# Mutating a minibinder against a nuclear transport factor 2 family protein

The target was a nuclear transport factor 2 family protein from Actinomycetes.

Target sequence: MSRGRSHTGGASHATRIAPRLSTERDLYRKKDSVTAHPAVQRAIDAANSGDTEGFLGSFTDEGAVDDWGREFRGREAIRSWSDEEFIGVDVSLAVTAVRQTGATVTVSADVGGRGFNGPSDFTFTVSGDRVSLMRITG

Starting binder: MSEPEEILEILEELQEIENKGFYITWELYKRGVPGFDYETWKRLQRKLQKIKQKRWKIKKEAKKALKAQ

Here is the predicted structure of the unmutated complex.
């Protein structure tokens, strides 16, 4: 268990206790590059940098965002939603976990910004080198 | 300004209040305010999401009405 990882309390385990600074840096990079699909990583990076065109470009032409059951399909619908509720309210996504099952990548993140705040799961469905669906749940 | 446009302006103001609700409830949990544990935050967050969905539906109806003029 790494005591130096958190100032507020320990997450647990052992992923891990491996030699500290260099190994932790390498582990984070490897986790980010290996477990995240490139299109998913591009979408998250674009959102975090306020890059609306990069975010929209991560989706297929008929791709969609599903936000707690509200569907926004197609790039103009996604843009409108993003302008009002996502990038336009300065969203920040602090990734806490990534897992992949088949063609889906679920990214758990602490969401910040001027809109929703708190933990959320972003489940991306990938098609080729793009995202066909980003589903947001709690 | 037409009635649908006025309704849309009202909905924008409600969205700002709603966003403050999301921010404040999460801040109270993060600060450890007594009575604001994770389960309380989760319950309040779900209520805020339901309010957002209702506001969104009304917004869609107002936009439809504006487009049908």

All structures, and all judgments of whether a mutation helped, hurt or spared binding, were computed rather than measured.

## Q49H/W56Y

In helix 2 of the starting binder, the first baseline, Gln49 lay against target Trp68, and Trp56 against target Arg70 and Phe72. Given Q49H/W56Y, the mutant was expected to fall short of the baseline in binding.

His49 added target Phe116 and Tyr56 kept the tryptophan's partners, but binder Gln45 and Arg46 lost target Trp68. Either that loss or the smaller ring at 56 could have been responsible.

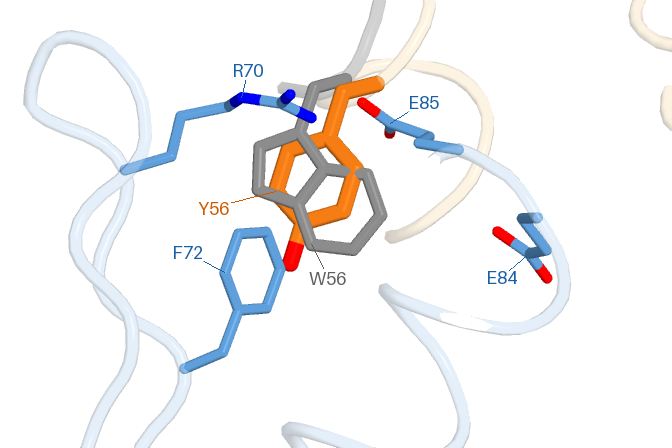
W56Y beside target Arg70, Phe72, Glu84 and Glu85, with the old side chain gray, the new one orange and target residues blue. Dashes in these pictures mark polar contacts in a single prediction; some don't hold up in repeat predictions, and the text doesn't count them.

## Q15N/N19R/F22I

On helix 1, Gln15 hydrogen-bonded to the backbone of target Glu84, while Asn19 and Phe22 rested on target Gly115 and Phe116, respectively. Swapped into the baseline, Q15N/N19R/F22I severely impaired predicted binding.

Arg19 and Ile22 kept those partners, but the shorter Asn15 made no lasting contact, and binder Gln45 left target Trp68 and Phe116. Lost reach at 15 and the missing aromatic ring at 22 may both have contributed.

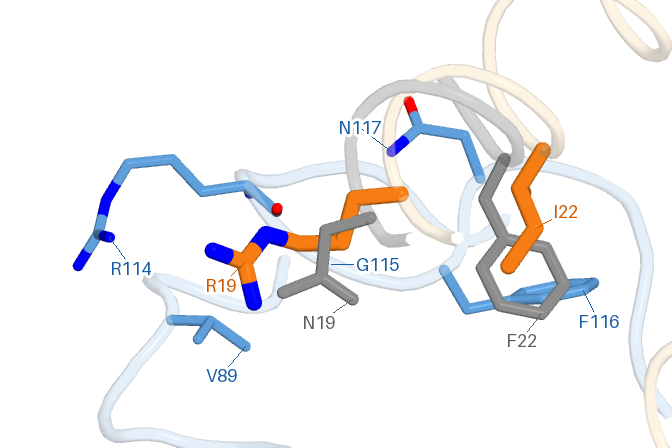
N19R and F22I near target Arg114, Gly115, Phe116 and Asn117.

## E16K/W56Y

Binder Glu16 had no regular partner, whereas Trp56 leaned on target Arg70 and Phe72. When the binder took on E16K/W56Y, its engagement with the target was predicted to suffer.

Lys16 stayed free and Tyr56 met the same residues, so the contacts offered no explanation. Suspicion fell on the recurring W56Y, since tyrosine offers less surface than tryptophan, although the charge reversal could also have mattered.

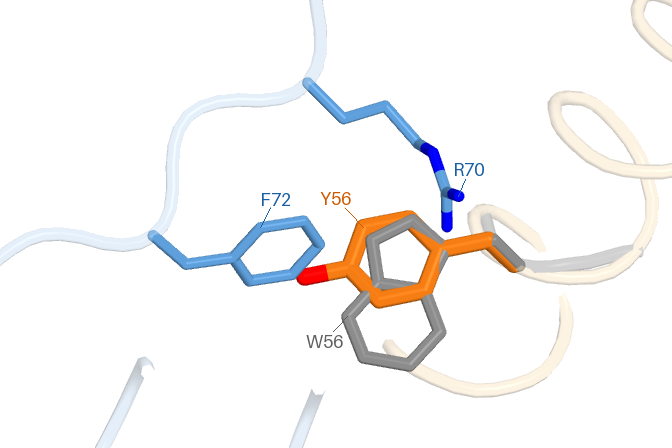
W56Y with target Arg70 and Phe72, the old binder superimposed on the new pose.

## Y23S/W26Y

Binder Tyr23 only grazed target Gly113, Gly115 and Asn117, while Trp26 lay along Asn117, Gly118 and Pro119 of the target. In the Y23S/W26Y mutant, the modelled interaction was greatly weakened.

Ser23 remained marginal, Tyr26 followed the same stretch, and binder Gln53 gained target Arg70. Glycine leaves the backbone exposed to a flat ring, and the broad indole may have covered it better, though the two mutations were not separated.

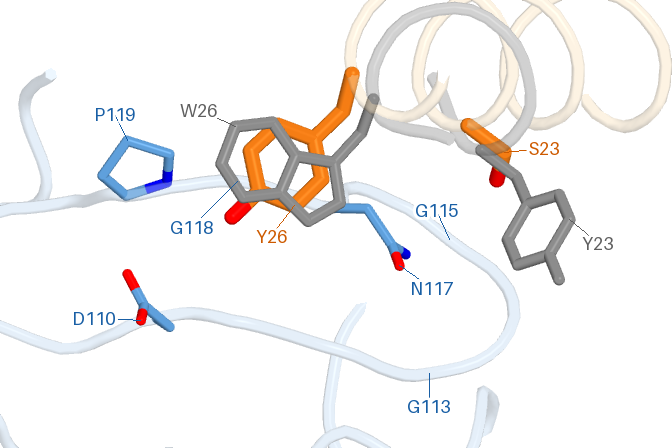
W26Y and Y23S facing target Gly113, Gly115, Asn117, Gly118 and Pro119.

## Y23V/Q49H

Binder Tyr23 skimmed the target's glycine-rich loop, and Gln49 touched target Trp68. With Y23V/Q49H, the computed affinity rose, and this mutant became the baseline.

Val23 settled against target Arg114, while His49 hydrogen-bonded to target Trp68 and contacted both it and Phe116. A compact hydrophobic group plausibly suited the arginine's aliphatic stem, and an imidazole the aromatic pair. Either mutation could have supplied the gain.

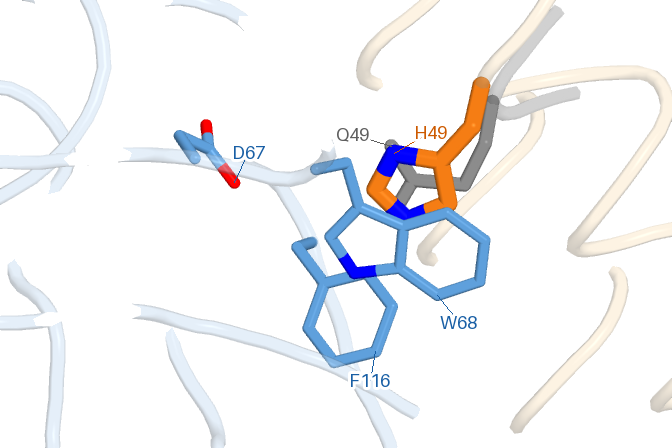
Q49H among target Asp67, Trp68 and Phe116.

## E12K/Q15R/W56Y

Binder Glu12 had no stable contact, Gln15 bonded to the backbone of target Glu84, and Trp56 covered target Arg70 and Phe72. E12K/Q15R/W56Y was predicted to make the binder neither tighter nor looser, and was not kept.

Arg15 formed a salt bridge with target Glu84, Lys12 stayed free, and Tyr56 retained its neighbours. Binder Gln53 also reached target Arg70 and the Trp68 backbone. A gain from the salt bridge may have offset a cost at 56.

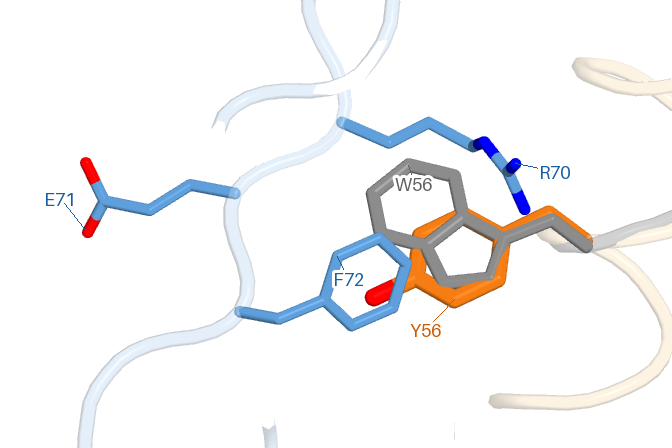
W56Y near target Arg70, Glu71 and Phe72, with the old binder overlaid on the new pose.

## N19G/F22Y/W26S

Binder Asn19, Phe22 and Trp26 together lined the target segment from Gly115 to Pro119. Given N19G/F22Y/W26S, the mutant was expected to bind far more weakly than the baseline.

Tyr22 preserved the phenylalanine's contacts, but Gly19 scarcely reached the loop and Ser26 held only target Asn117. A new salt bridge from binder Arg55 to target Glu84 did not compensate. Losing the indole probably hurt, and glycine may also have destabilized helix 1.

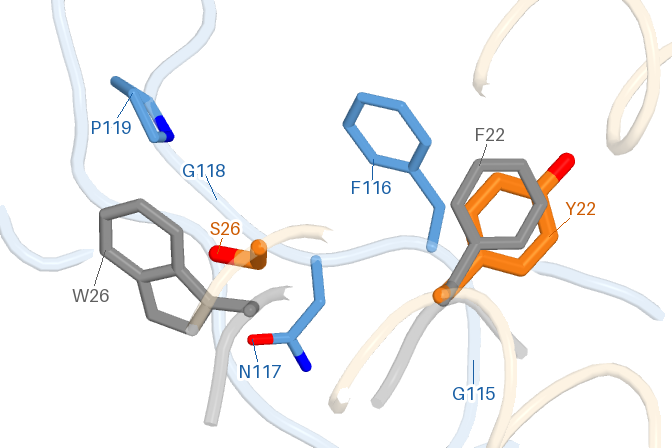
W26S and F22Y along target Gly115 through Pro119.

## W41S/K52E/K59R

Binder Trp41 sat on target Gly118 and Pro119. Lys52 paired with target Glu85 while lying against the like-charged Arg70, and Lys59 paired with target Glu84. Introduced into the baseline, W41S/K52E/K59R impaired predicted binding.

Ser41 lost touch with the target, while Arg59 kept its salt bridge. Glu52 now paired with target Arg70 but approached the acidic Asp67 and Glu85. Since that traded one repulsion for another, the missing tryptophan seemed the likelier cause.

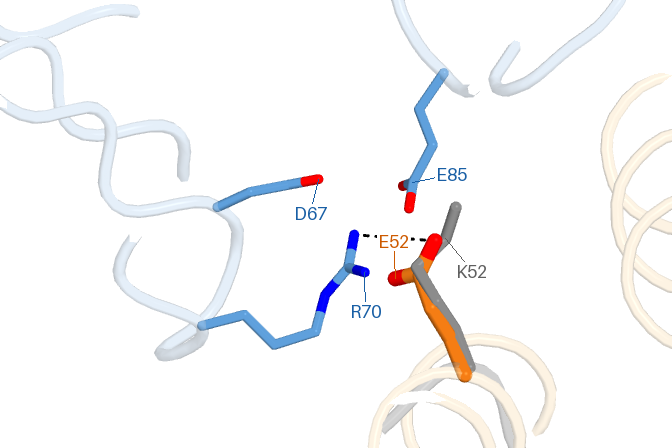
K52E amid target Asp67, Arg70 and Glu85.

## E12K/Q15R/L48I

Neither Glu12 nor Leu48 of the binder consistently touched the target, and Gln15 hydrogen-bonded to the target backbone at Glu84. Once the binder took on E12K/Q15R/L48I, its predicted engagement was enhanced, and all three mutations joined the baseline.

Arg15 lay against target Glu84 and formed a salt bridge with it, a natural role for a long cationic side chain. Lys12 and Ile48 remained off the interface. The bridge was the most visible explanation, but effects on overall charge or helix packing could not be excluded.

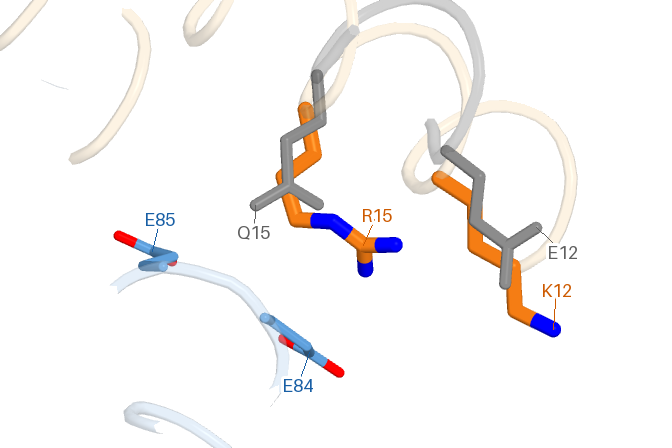
Q15R and E12K with target Glu84 and Glu85.

## R15K/W26F/R55K

In the new baseline, Arg15 paired with target Glu84, Arg55 paired with target Glu85 near Arg70, and Trp26 spanned target Asn117 to Pro119. In the R15K/W26F/R55K mutant, the computed interaction was weakened.

Lys15 switched to target Glu85, close to the positive Arg70, and Lys55 disengaged. Phe26 kept the same partners with a smaller ring. Though conservative, these mutations gave up reach and surface that the site apparently rewarded.

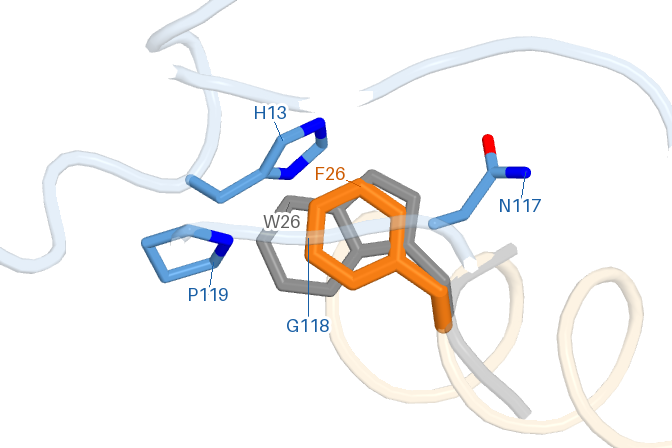
W26F beside target His13, Asn117, Gly118 and Pro119.

## W26N/R55A

Binder Trp26 covered target Asn117 through Pro119, and Arg55 bridged to target Glu85. With W26N/R55A, the predicted affinity fell.

Ala55 made no lasting contact, and Asn26 no longer reached target Pro119, which binder Tyr29 picked up instead. That substitute ring may have cushioned the loss of the indole and the salt bridge.

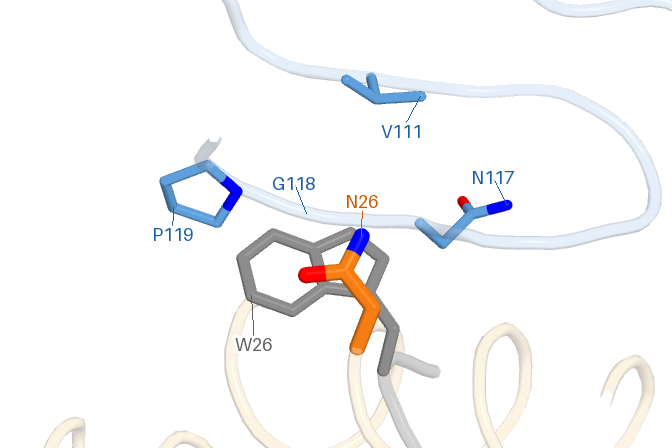
W26N with target Val111, Asn117, Gly118 and Pro119.

## N19H/H49Y/K52A

Binder Asn19 touched target Gly115, His49 met target Trp68 and Phe116, and Lys52 engaged target Arg70 and Glu85. N19H/H49Y/K52A was predicted to make a much looser binder.

His19 hydrogen-bonded to the target backbone at Arg114 and Gly115, and Tyr49 kept its aromatic neighbours, but Ala52 hardly reached the target. The pose shifted, breaking binder Arg15's salt bridge and parting Val23 from target Arg114. The new hydrogen bonds seemingly could not repay that wider disruption.

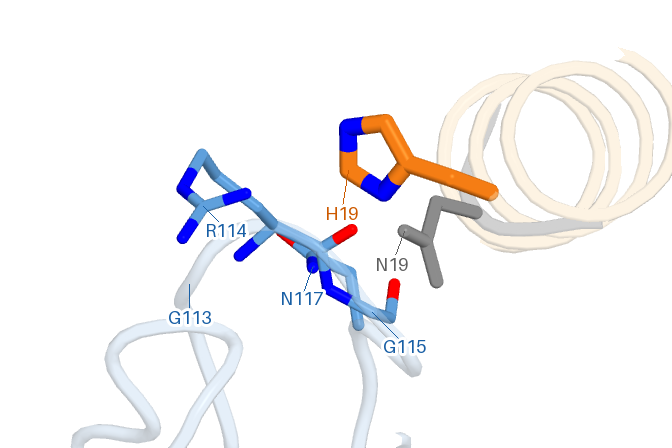
N19H near target Gly113, Arg114, Gly115 and Asn117, the old binder superimposed on the new pose.

## N19S/K52E/Q53H

Binder Asn19 rested on target Gly115, Lys52 bridged to target Glu85, and Gln53 brushed target Trp68 through Arg70. Given N19S/K52E/Q53H, the mutant was expected to equal the baseline in binding, and it was not carried forward.

Ser19 made only glancing contact, while His53 leaned on target Arg70. Glu52 again paired with that arginine, near target Asp67 and Glu85. This mixed-charge patch appeared to accept either sign at 52, unless His53 masked a cost.

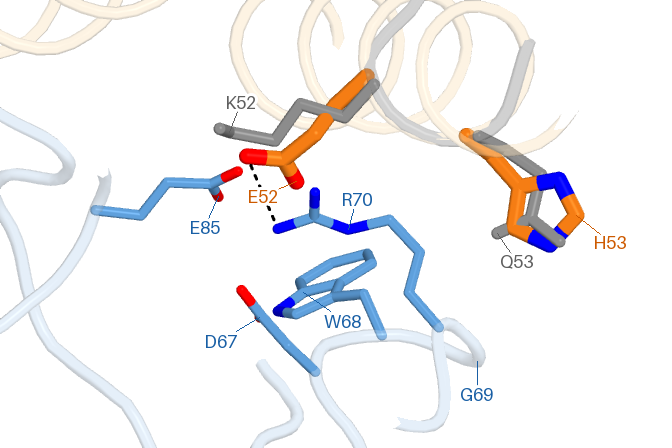
K52E and Q53H facing target Asp67, Trp68, Arg70 and Glu85.

## V23H/W26Y

Binder Val23 sat against target Arg114, and Trp26 over target Asn117 to Pro119. Placed in the baseline, V23H/W26Y reduced modelled binding.

His23 hydrogen-bonded to the target backbone from Gly113 to Gly115, and Tyr26 kept the tryptophan's partners, so the contacts alone did not explain the decline. Burying a polar group costs hydration, and the smaller ring at 26 was again suspect.

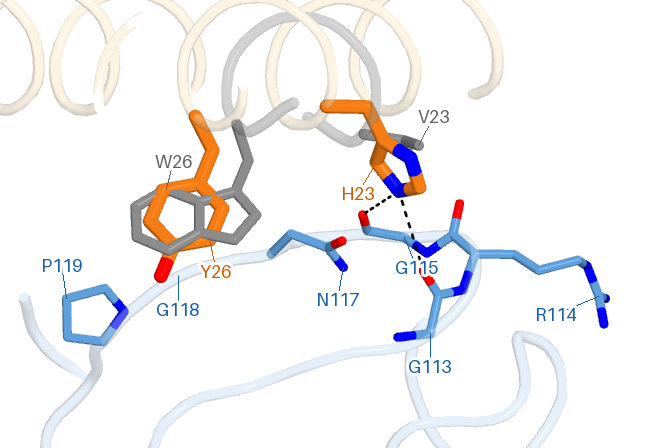
V23H and W26Y along target Gly113 to Gly115 and Asn117 to Pro119.

## R15Q/V23W/Q45H

Binder Arg15, Val23 and Gln45 contacted target Glu84, Arg114 and Trp68, respectively. When the binder took on R15Q/V23W/Q45H, its predicted engagement was badly impaired.

Gln15 still touched target Glu84 but without a salt bridge, Trp23 moved to target Asn117, and His45 to target Phe116. The pose shifted, and binder Arg46 and Lys52 lost their packing against target Trp68 and Arg70. The bulk at 23 may have displaced the binder.

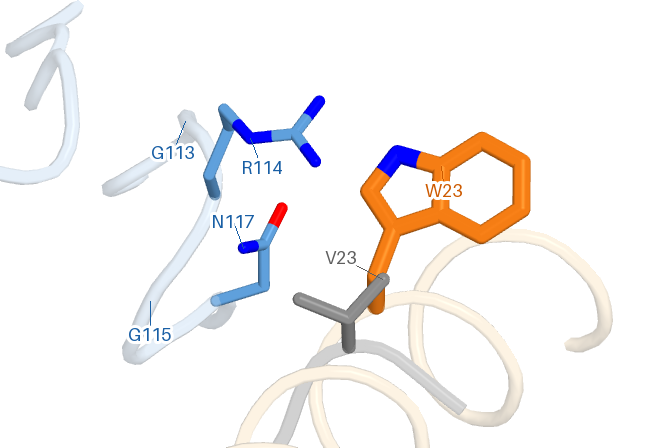
V23W beside target Gly113, Arg114, Gly115 and Asn117.

## V23Y/W41Y/Q53N

Binder Val23 met target Arg114, Trp41 lay on target Pro119, and Gln53 skirted target Trp68 to Arg70. In the V23Y/W41Y/Q53N mutant, the predicted interaction was weakened.

Tyr41 retained the proline and Asn53 reached target Arg70, but Tyr23 exchanged target Arg114 for Asn117. Binder Phe22 also lost target Gly115, and Arg55 its salt bridge. This was consistent with valine fitting the loop better than a large ring.

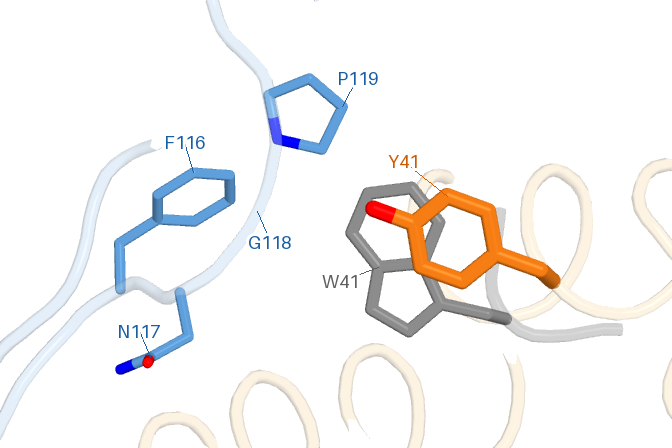
W41Y with target Phe116 through Pro119.

## V23S/Y38F/Q45F

Binder Val23 touched target Arg114, Tyr38 just reached target Pro119, and Gln45 lay against target Trp68. With V23S/Y38F/Q45F, the computed affinity fell sharply.

Ser23 only skimmed the loop, Phe38 had no steady partner, and binder Arg46 lost target Trp68. Phe45 added target Phe116, and binder Trp56 gained target Trp81 and Glu85, without rescuing the mutant. Losing valine's hydrophobic contact was one plausible cause.

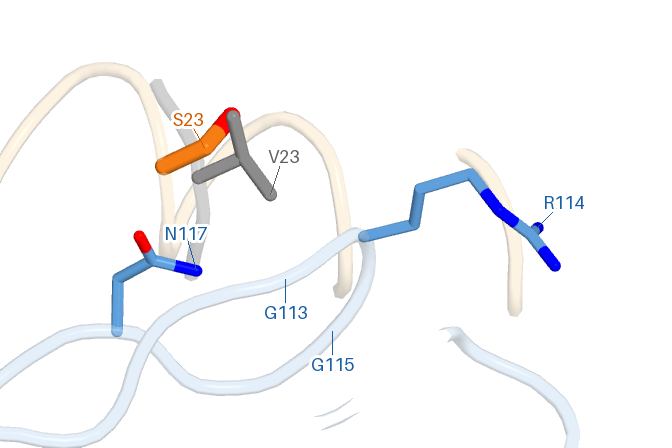
V23S near target Gly113, Arg114, Gly115 and Asn117.

## The final design and what the predictions favored

The best design carried E12K/Q15R/Y23V/L48I/Q49H and was predicted to bind far better than the starting binder, with a confidently modelled interface.

Final binder: MSEPEEILEILKELREIENKGFVITWELYKRGVPGFDYETWKRLQRKIHKIKQKRWKIKKEAKKALKAQ

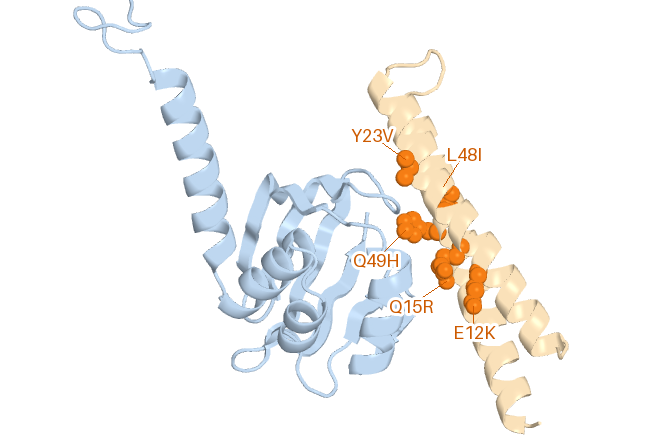
The final complex, with the target pale blue, the binder pale orange and side chains that differ from the start as orange spheres.

Because mutations always came in groups, preferences at single positions remained inferences. On binder helix 1, the predictions favored close packing along target Arg114 to Pro119: a modest asparagine at 19, phenylalanine at 22, a compact hydrophobic valine at 23 and a broad tryptophan at 26. On helix 2, they favored Trp41 over target Pro119, His49 against target Trp68 and Phe116, Gln45 and Arg46 beside that same Trp68, and Trp56 over target Arg70 and Phe72.

The target's acidic residues were best served by long cationic side chains, with binder Arg15 and Lys59 facing target Glu84, and binder Lys52 and Arg55 facing target Glu85. Glutamate at 52 was tolerated in one combination.

The predictions argued against shrinking the interface tryptophans, especially binder Trp26, whose every replacement came in a mutant expected to bind more weakly. They also disfavored mutants with serine or a ring at 23, or alanine in place of a salt-bridging residue. Extra hydrogen bonds to the backbone of the target's glycine-rich loop did not rescue mutants that gave up aromatic surface or charge pairing.